Side-chain swaps in a minibinder against a Micrococcus acetyltransferase

The target was an acetyltransferase (GNAT) family protein from Micrococcus.

Target sequence: MRSSHLIFHTVPWDHPVAHALRLAQHRELERITPPDSRYDAGTDPSPTDDPRYVIAQQRTTLDAIGGGGFRRIDPATAELKRLYLMPMSRGSGVSAELLTAVEDAAREAGFTRLVTEAAVFQDAGRRLYLRAGFTEAPAFEPYVGAVESVCYAKDLPTVDR

Starting binder sequence: MSLVERVIAKLKEDYGFDASGDRERVEEIIAAFLARRGLSESDPLSEEEEELLLILIAFFLYEYRNQ

Predicted structure:
Amino acid sequence: MRSSHLIFHTVPWDHPVAHALRLAQHRELERITPPDSRYDAGTDPSPTDDPRYVIAQQRTTLDAIGGGGFRRIDPATAELKRLYLMPMSRGSGVSAELLTAVEDAAREAGFTRLVTEAAVFQDAGRRLYLRAGFTEAPAFEPYVGAVESVCYAKDLPTVDR
Amino acid sequence: MSLVERVIAKLKEDYGFDASGDRERVEEIIAAFLARRGLSESDPLSEEEEELLLILIAFFLYEYRNQ
Repeated sequence: MRSSHLIFHTVPWDHPVAHALRLAQHRELERITPPDSRYDAGTDPSPTDDPRYVIAQQRTTLDAIGGGGFRRIDPATAELKRLYLMPMSRGSGVSAELLTAVEDAAREAGFTRLVTEAAVFQDAGRRLYLRAGFTEAPAFEPYVGAVESVCYAKDLPTVDR
Repeated sequence: MSLVERVIAKLKEDYGFDASGDRERVEEIIAAFLARRGLSESDPLSEEEEELLLILIAFFLYEYRNQ
């Protein structure tokens, strides 16, 4: 665990750094999507879903190395979206630290349940969710009927604070 | 084109982030970034290193402007 090496910032969805990280993620997704895939990553959330984004910053270099966000689906449930780390920053539990930070931010915003989606070919992301205690769940909109998407859910119990 | 000029152009082109009025601050951030890595302006950056630099500049300038 390397939490002493990372600083997490919850920012508006439209924060310029959040946008830049999502663009980096989009470029990678285009490179790794199989040429015969029908996967559709979908669109960014509406402002009415009150979306937020968490930036991960490395303490020693000050680099913004990744992030992840969430948007409201209903009063109790948020969708986790756009979880991403720059390739050189992957490993040594950093993905799990970032995921925990996004879960914590969603919990602080009042949500008691997270759902998320991954492409069927995104093996590493799917394993990360399973290791973090997510379980496969029925599709939620817009993924209902999306044959190349798999959906996951996790309860966010109230923490002692 | 100097490194700072290329970086300012790419911030605008790639991220829509206008850093042209902050040239001196951008130069300081580039210098610190390179120094932390033992690099000079003549050393090539990998594609990922360049992305990290651009994102770092956007981060610091946004924080500075919103103080």

Nothing here was measured; every structure and every effect on binding was predicted.

The first variant carried Glu48→Phe in the binder's third helix. The glutamate had rested against target Met86, Pro87 and Met88 and hydrogen-bonded to the Met88 backbone. Benchmarked against the starting design, the variant ranked lower for predicted binding. It could not be placed reliably on the target, so its contacts were unknown, though a rigid ring may have fitted less easily than a flexible chain.

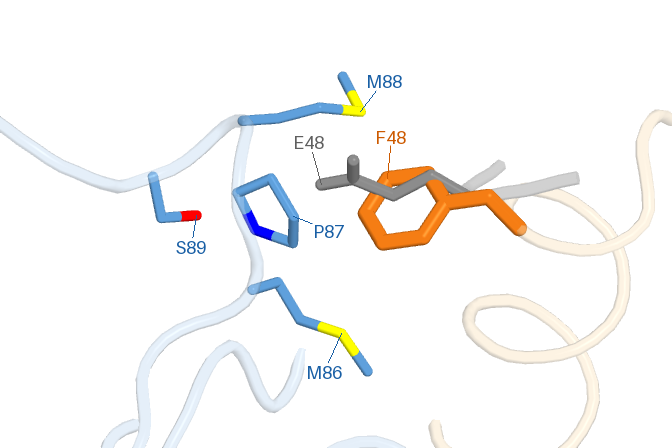
Glu48→Phe beside target Met86, Pro87 and Met88, with the old side chain gray, the new one orange and target residues blue. Dashes in these pictures mark polar contacts in a single prediction; the text counts only contacts that most of the models share.

Phe59→Tyr added a hydroxyl to a third-helix ring that lay against target His9, Val17 and Gln57. The swap was predicted to make a looser binder than the starting design. No trustworthy complex emerged, but the site may have lacked room or a hydrogen-bond partner for the hydroxyl.

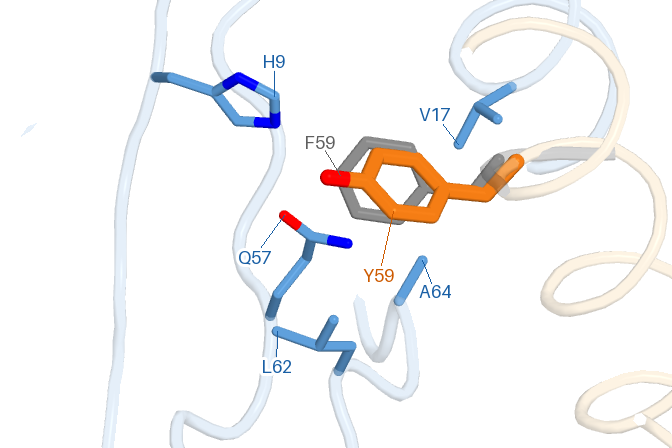
Phe59→Tyr with target His9, Val17 and Gln57.

Glu51→Met, also in the third helix, replaced a residue that formed a salt bridge with target Arg27 and touched target Met86. Set against the starting design, the variant was modelled as an equivalent binder and was not kept. Methionine met target Ala24 and Met86, so nonpolar contact may have roughly repaid the lost salt bridge.

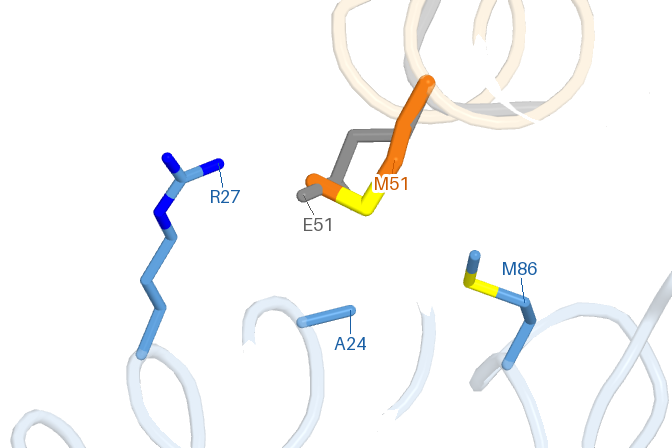
Glu51→Met with target Ala24, Arg27 and Met86.

The next variant was Asp14→Met + Phe17→Leu + Leu52→Phe + Tyr62→Arg. In the binder, first-helix Asp14 had grazed target Leu23, and loop residue Phe17 had touched target Pro16. On its third helix, Leu52 had met target Asp63 and Met86, and Tyr62 target His15 and Pro16. The prediction was a probable loss in affinity, and the starting design stayed. Without a dependable bound structure, no single swap could be blamed.

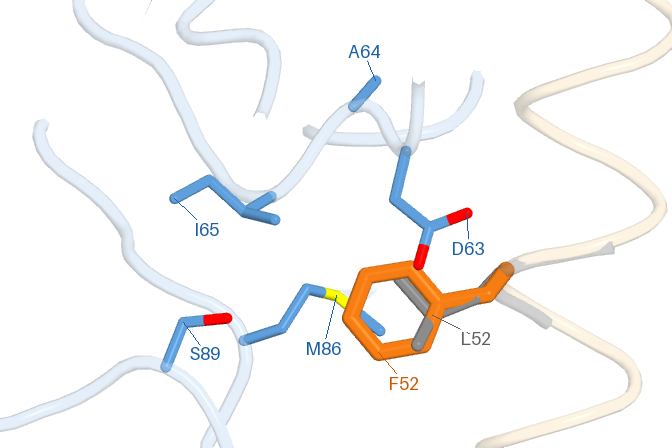
Leu52→Phe with target Asp63, Ala64 and Met86.

Arg36→Tyr + Ala58→Gly + Phe59→Gln + Phe60→Ile altered the second and third helices. Binder Arg36 had touched target Thr61 and hydrogen-bonded to its backbone, while Ala58 had grazed target Val17. The binder's Phe59 had met target His9, Val17 and Gln57, and its Phe60 target Leu62. The swaps weakened predicted binding relative to the start. The binder's placement was uncertain; losing aromatic surface and putting glycine in a helix were both plausible costs.

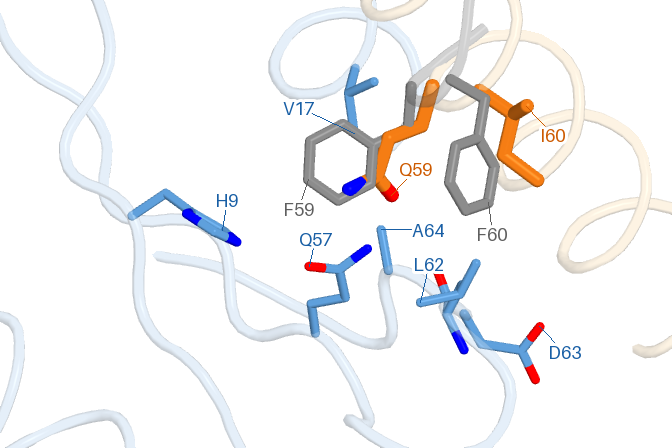
Phe59→Gln + Phe60→Ile with target His9, Val17, Gln57 and Leu62.

Tyr15→Ile changed a first-helix residue that leaned on target Ala20 and Leu23. Compared with the starting design, the variant ranked higher for predicted binding and became the best design so far. Isoleucine kept only target Ala20, and binder Glu51 lost touch with target Met86. The contacts did not explain the gain, although a smaller side chain may have sat more comfortably against the target helix.

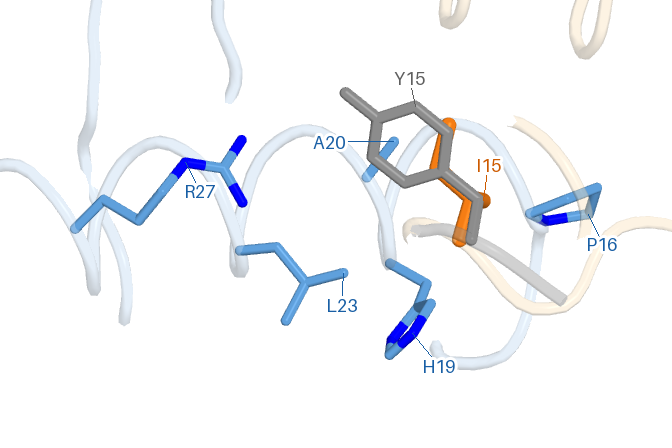
Tyr15→Ile with target Pro16, Ala20 and Leu23.

Phe17→Met + Leu52→Ile + Leu56→Ile + Phe59→Glu came next. The first three old residues had touched target Pro16, Met86 and Leu62 respectively, and binder Phe59 had met target His9, Val17 and Gln57. The swaps were expected to make a far looser binder than the best design so far. Binder Met17 and Ile52 kept their partners, but Ile56 had no steady contact. Binder Glu59 hydrogen-bonded to target Gln57 and the Ala64 backbone, yet sat close to the similarly charged target Asp63, which lost its salt bridge to binder Arg37. Repulsion probably contributed.

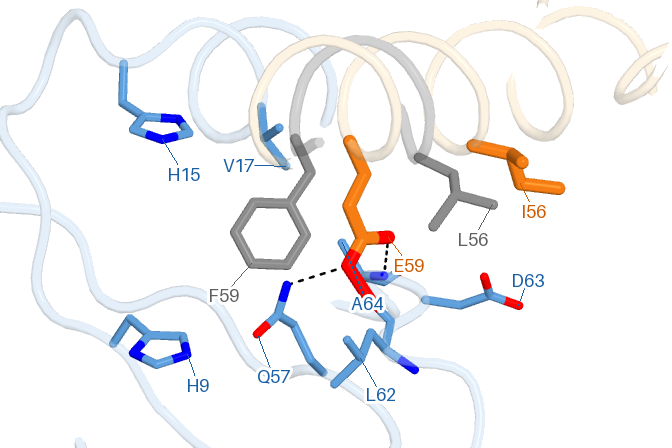
Phe59→Glu + Leu56→Ile with target Gln57, Leu62, Asp63 and Ala64.

Glu51→Phe replaced the binder's salt-bridge partner for target Arg27. Set against the best design so far, the variant was a far stronger predicted binder, and the swap was carried forward with Ile15. The ring lay across target Ala20, Ala24 and Met86. Binder Ile55 traded target Ala20 and Leu21 for Ala64, and binder Glu48 lost its hydrogen bond to target Met88. The small alanines probably left a nonpolar surface that a flat ring covered better than methionine had.

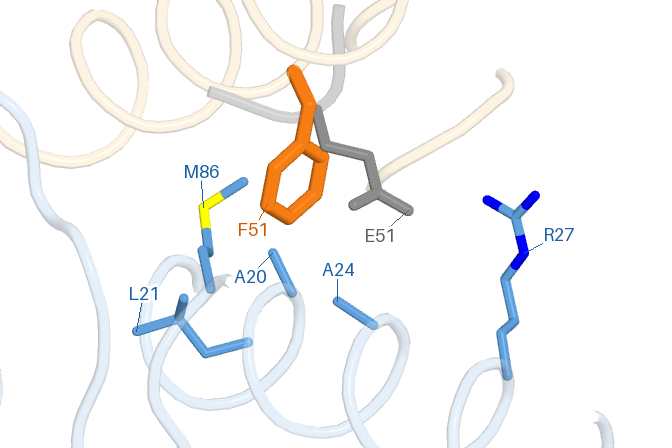
Glu51→Phe with target Ala20, Ala24, Arg27 and Met86.

Asp14→Glu + Arg36→Gln + Ile55→Leu + Leu56→Arg spanned three helices. Binder Asp14 had grazed target Leu23, and Arg36 had touched target Thr61 and Leu62. Binder Ile55 had met target Val17 and Ala64, and Leu56 target Leu62. The computed result was a probable gain in affinity, making this the best design so far. Binder Glu14 still grazed target Leu23, Gln36 preserved the hydrogen bond to the target's Thr61 backbone, and Leu55 met target Leu21 and Ala64. Binder Arg56 also bonded to that backbone and formed a salt bridge with target Asp63. This polar match to the target loop may have helped, though no swap was tested alone.

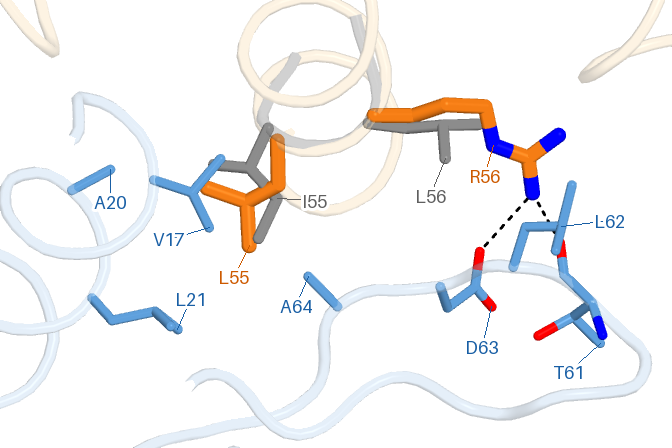
Ile55→Leu + Leu56→Arg with target Leu21, Thr61, Asp63 and Ala64.

Arg37→Leu + Glu47→Phe + Leu52→Arg + Phe59→His followed. Binder Arg37 had paired with target Asp63, while binder Glu47 had no steady partner. Binder Leu52 had touched target Asp63 and Met86, and Phe59 the target's His9, Val17 and Ile55. The swaps greatly weakened predicted binding relative to the best design so far. No reliable complex was available to show why, but removing a salt bridge while making nonpolar contact residues polar was a plausible cause.

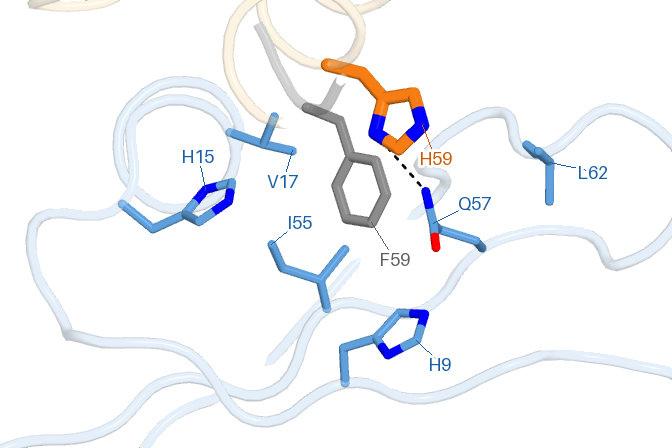
Phe59→His with target His9, Val17 and Ile55.

Phe51→Trp enlarged the ring that covered target Ala20, Ala24 and Met86. Benchmarked against the best design so far, the variant ranked lower for predicted binding. Tryptophan touched the same residues, so the contacts offered no explanation; its extra bulk may simply have fitted less well.

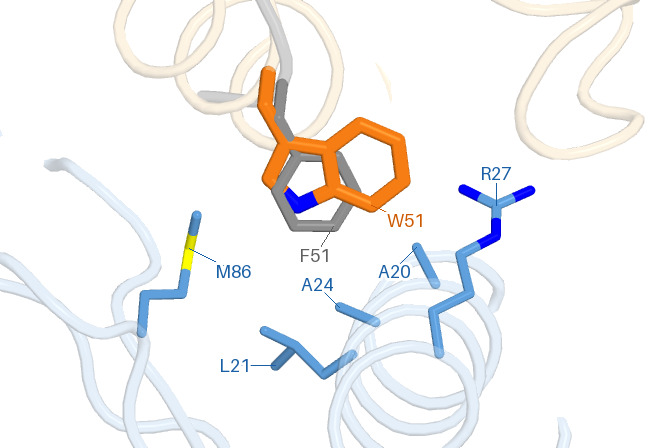
Phe51→Trp with target Ala20, Ala24 and Met86.

Ala58→Met lengthened a third-helix side chain that touched target Pro16. The modelled binder was neither tighter nor looser than the best design so far, and alanine stayed. Methionine reached target Val17 as well as Pro16, suggesting that there was room here but little reward for filling it.

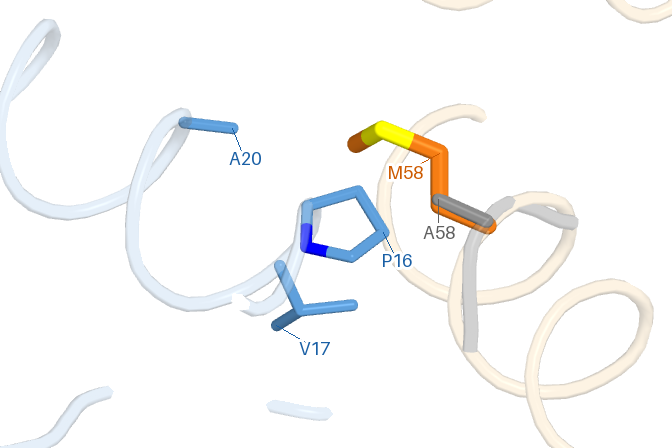
Ala58→Met with target Pro16, Val17 and Ala20.

The next variant combined Phe17→Asp + Phe51→Leu + Leu52→Phe + Leu55→His. Binder Phe17 had touched target Pro16, and Phe51 target Ala20, Ala24 and Met86. Binder Leu52 had met target Asp63 and Met86, and Leu55 target Leu21 and Ala64. Set against the best design so far, it was a far weaker predicted binder. Binder Phe52 added target Ile65, and His55 hydrogen-bonded to the target's Ala64 backbone. However, binder Asp17 made no steady contact and Leu51 kept only target Met86, so uncovering the target helix probably outweighed the additions.

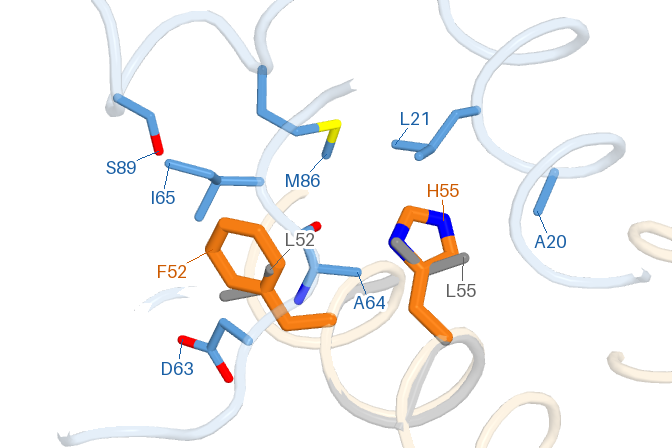
Leu55→His + Leu52→Phe with target Leu21, Ala64, Ile65 and Met86.

Glu14→Lys + Phe17→His + Leu55→Trp + Phe59→Tyr was then tried. Binder Glu14 had brushed target Leu23, and Phe17 had rested on target Pro16. Binder Leu55 had met target Leu21 and Ala64, and Phe59 target His9, Val17 and Ile55. The prediction was a large loss in affinity against the best design so far. No bound arrangement could be trusted. Tyrosine at binder position 59 had been unfavorable alone, and the other swaps may have added to that cost.

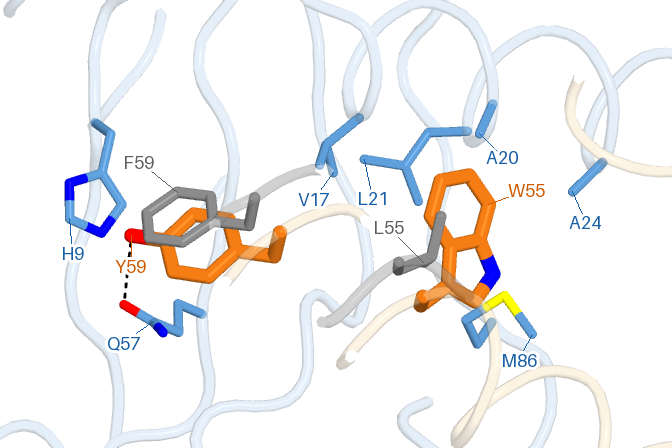
Phe59→Tyr + Leu55→Trp with target His9, Val17, Ala20 and Leu21.

In Ser2→Thr + Glu47→Pro + Glu48→Met + Ala58→Met, the first two old residues had no steady target contact, while binder Glu48 had touched target Met88, and Ala58 target Pro16. The swaps left predicted binding about level with the best design so far and were not kept. Binder Thr2 and Pro47 also lacked steady partners, Met48 added target Met86, and Met58 added target Val17. The backbone of binder Ile15 gained a hydrogen bond to target His19. Flexible methionines seemed to be tolerated, although opposing effects could have cancelled.

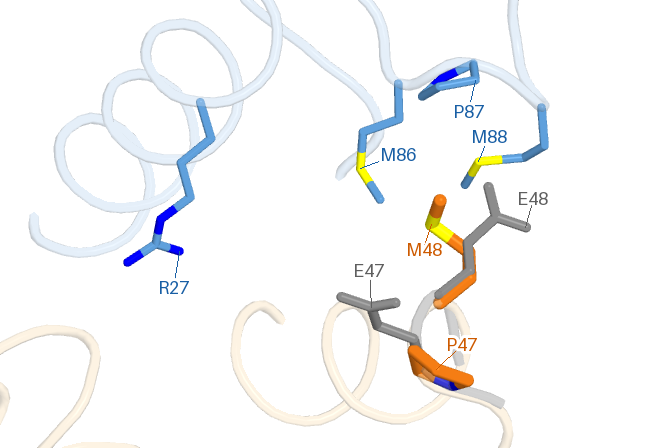
Glu48→Met + Glu47→Pro with target Met86, Pro87 and Met88.

Another variant carried Phe17→Leu + Arg37→Lys + Leu52→Met + Arg56→Lys. Binder Phe17 had touched target Pro16, Leu52 had met target Asp63 and Met86, and both arginines had paired with target Asp63. The swaps were predicted to make a looser binder than the best design so far. Both lysines kept the salt bridges, and binder Met52 added target Met88. Binder Leu17, however, lost target Pro16, and Gln36 lost its hydrogen bond to target Thr61; either loss may have mattered.

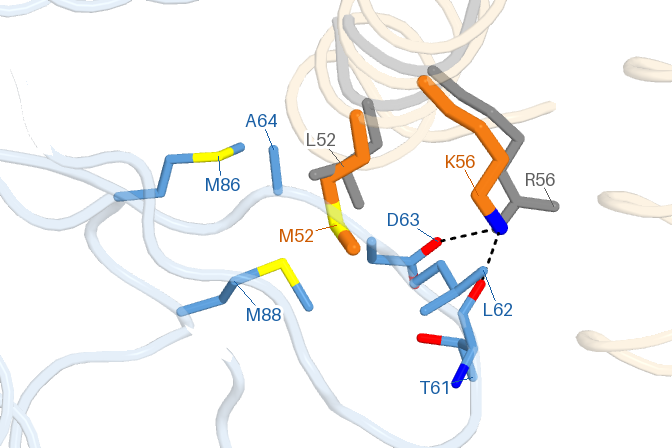
Leu52→Met + Arg56→Lys with target Thr61, Asp63, Met86 and Met88.

Leu52→Trp replaced the side chain lying against target Asp63 and Met86. Set against the best design so far, the variant was a weaker predicted binder. Tryptophan kept those partners and added target Met88, while binder Glu48 regained target Met86 and its hydrogen bond to the Met88 backbone. These contacts did not account for the loss, though the large ring may have been awkward to accommodate.

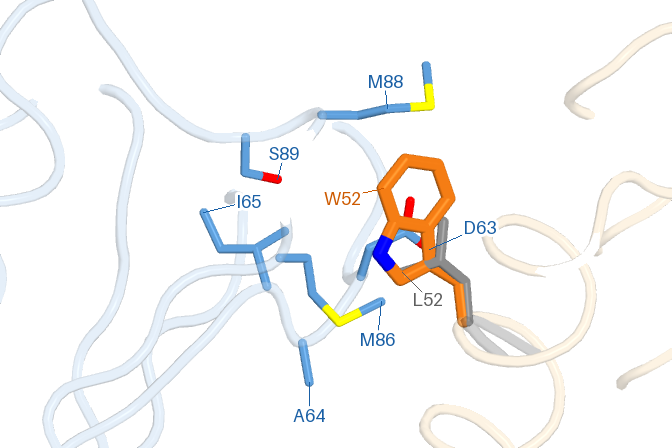
Leu52→Trp with target Asp63, Met86 and Met88.

The best design overall carried Asp14→Glu + Tyr15→Ile + Arg36→Gln + Glu51→Phe + Ile55→Leu + Leu56→Arg. It ranked far above the starting design for predicted binding, and its interface was modelled with confidence.

Final binder sequence: MSLVERVIAKLKEEIGFDASGDRERVEEIIAAFLAQRGLSESDPLSEEEEFLLLLRIAFFLYEYRNQ

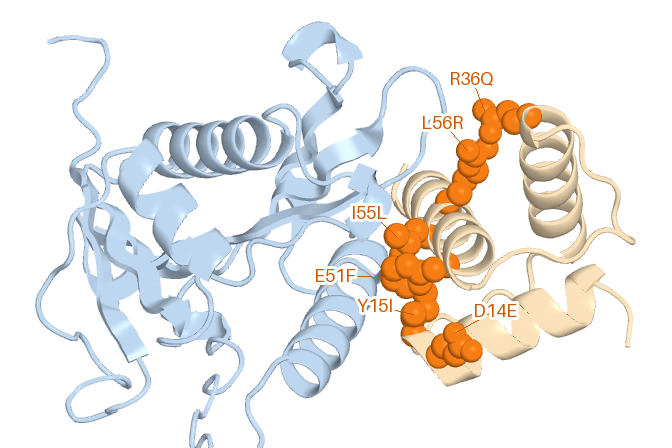
The final complex, with the target pale blue, the binder pale orange and side chains that differ from the start as orange spheres.

The predictions favored a largely nonpolar face on the binder's third helix. Its clearest feature was Phe51 over target Ala20, Ala24 and Met86, where methionine had brought no gain and tryptophan fell short of phenylalanine. They also favored binder Phe59 against target His9, Val17 and Ile55, and first-helix Ile15 rather than tyrosine against target Ala20. Every variant that replaced binder Phe17, Leu52 or Phe59 fared worse, although Phe17 was never changed alone.

With support only from combined swaps, the predictions favored binder Leu55 against target Leu21 and Ala64, and keeping the binder's Phe60 on target Leu62 and its Tyr62 on target His15 and Pro16. The same caution applied to binder Gln36, Arg37 and Arg56, which between them offered hydrogen bonds to the target's Thr61 backbone and positive charge to its Asp63. Binder position 58 accepted alanine or methionine. The predictions argued against phenylalanine at binder position 48, tryptophan at 51 or 52, and more polar side chains at 59, including an acid near target Asp63.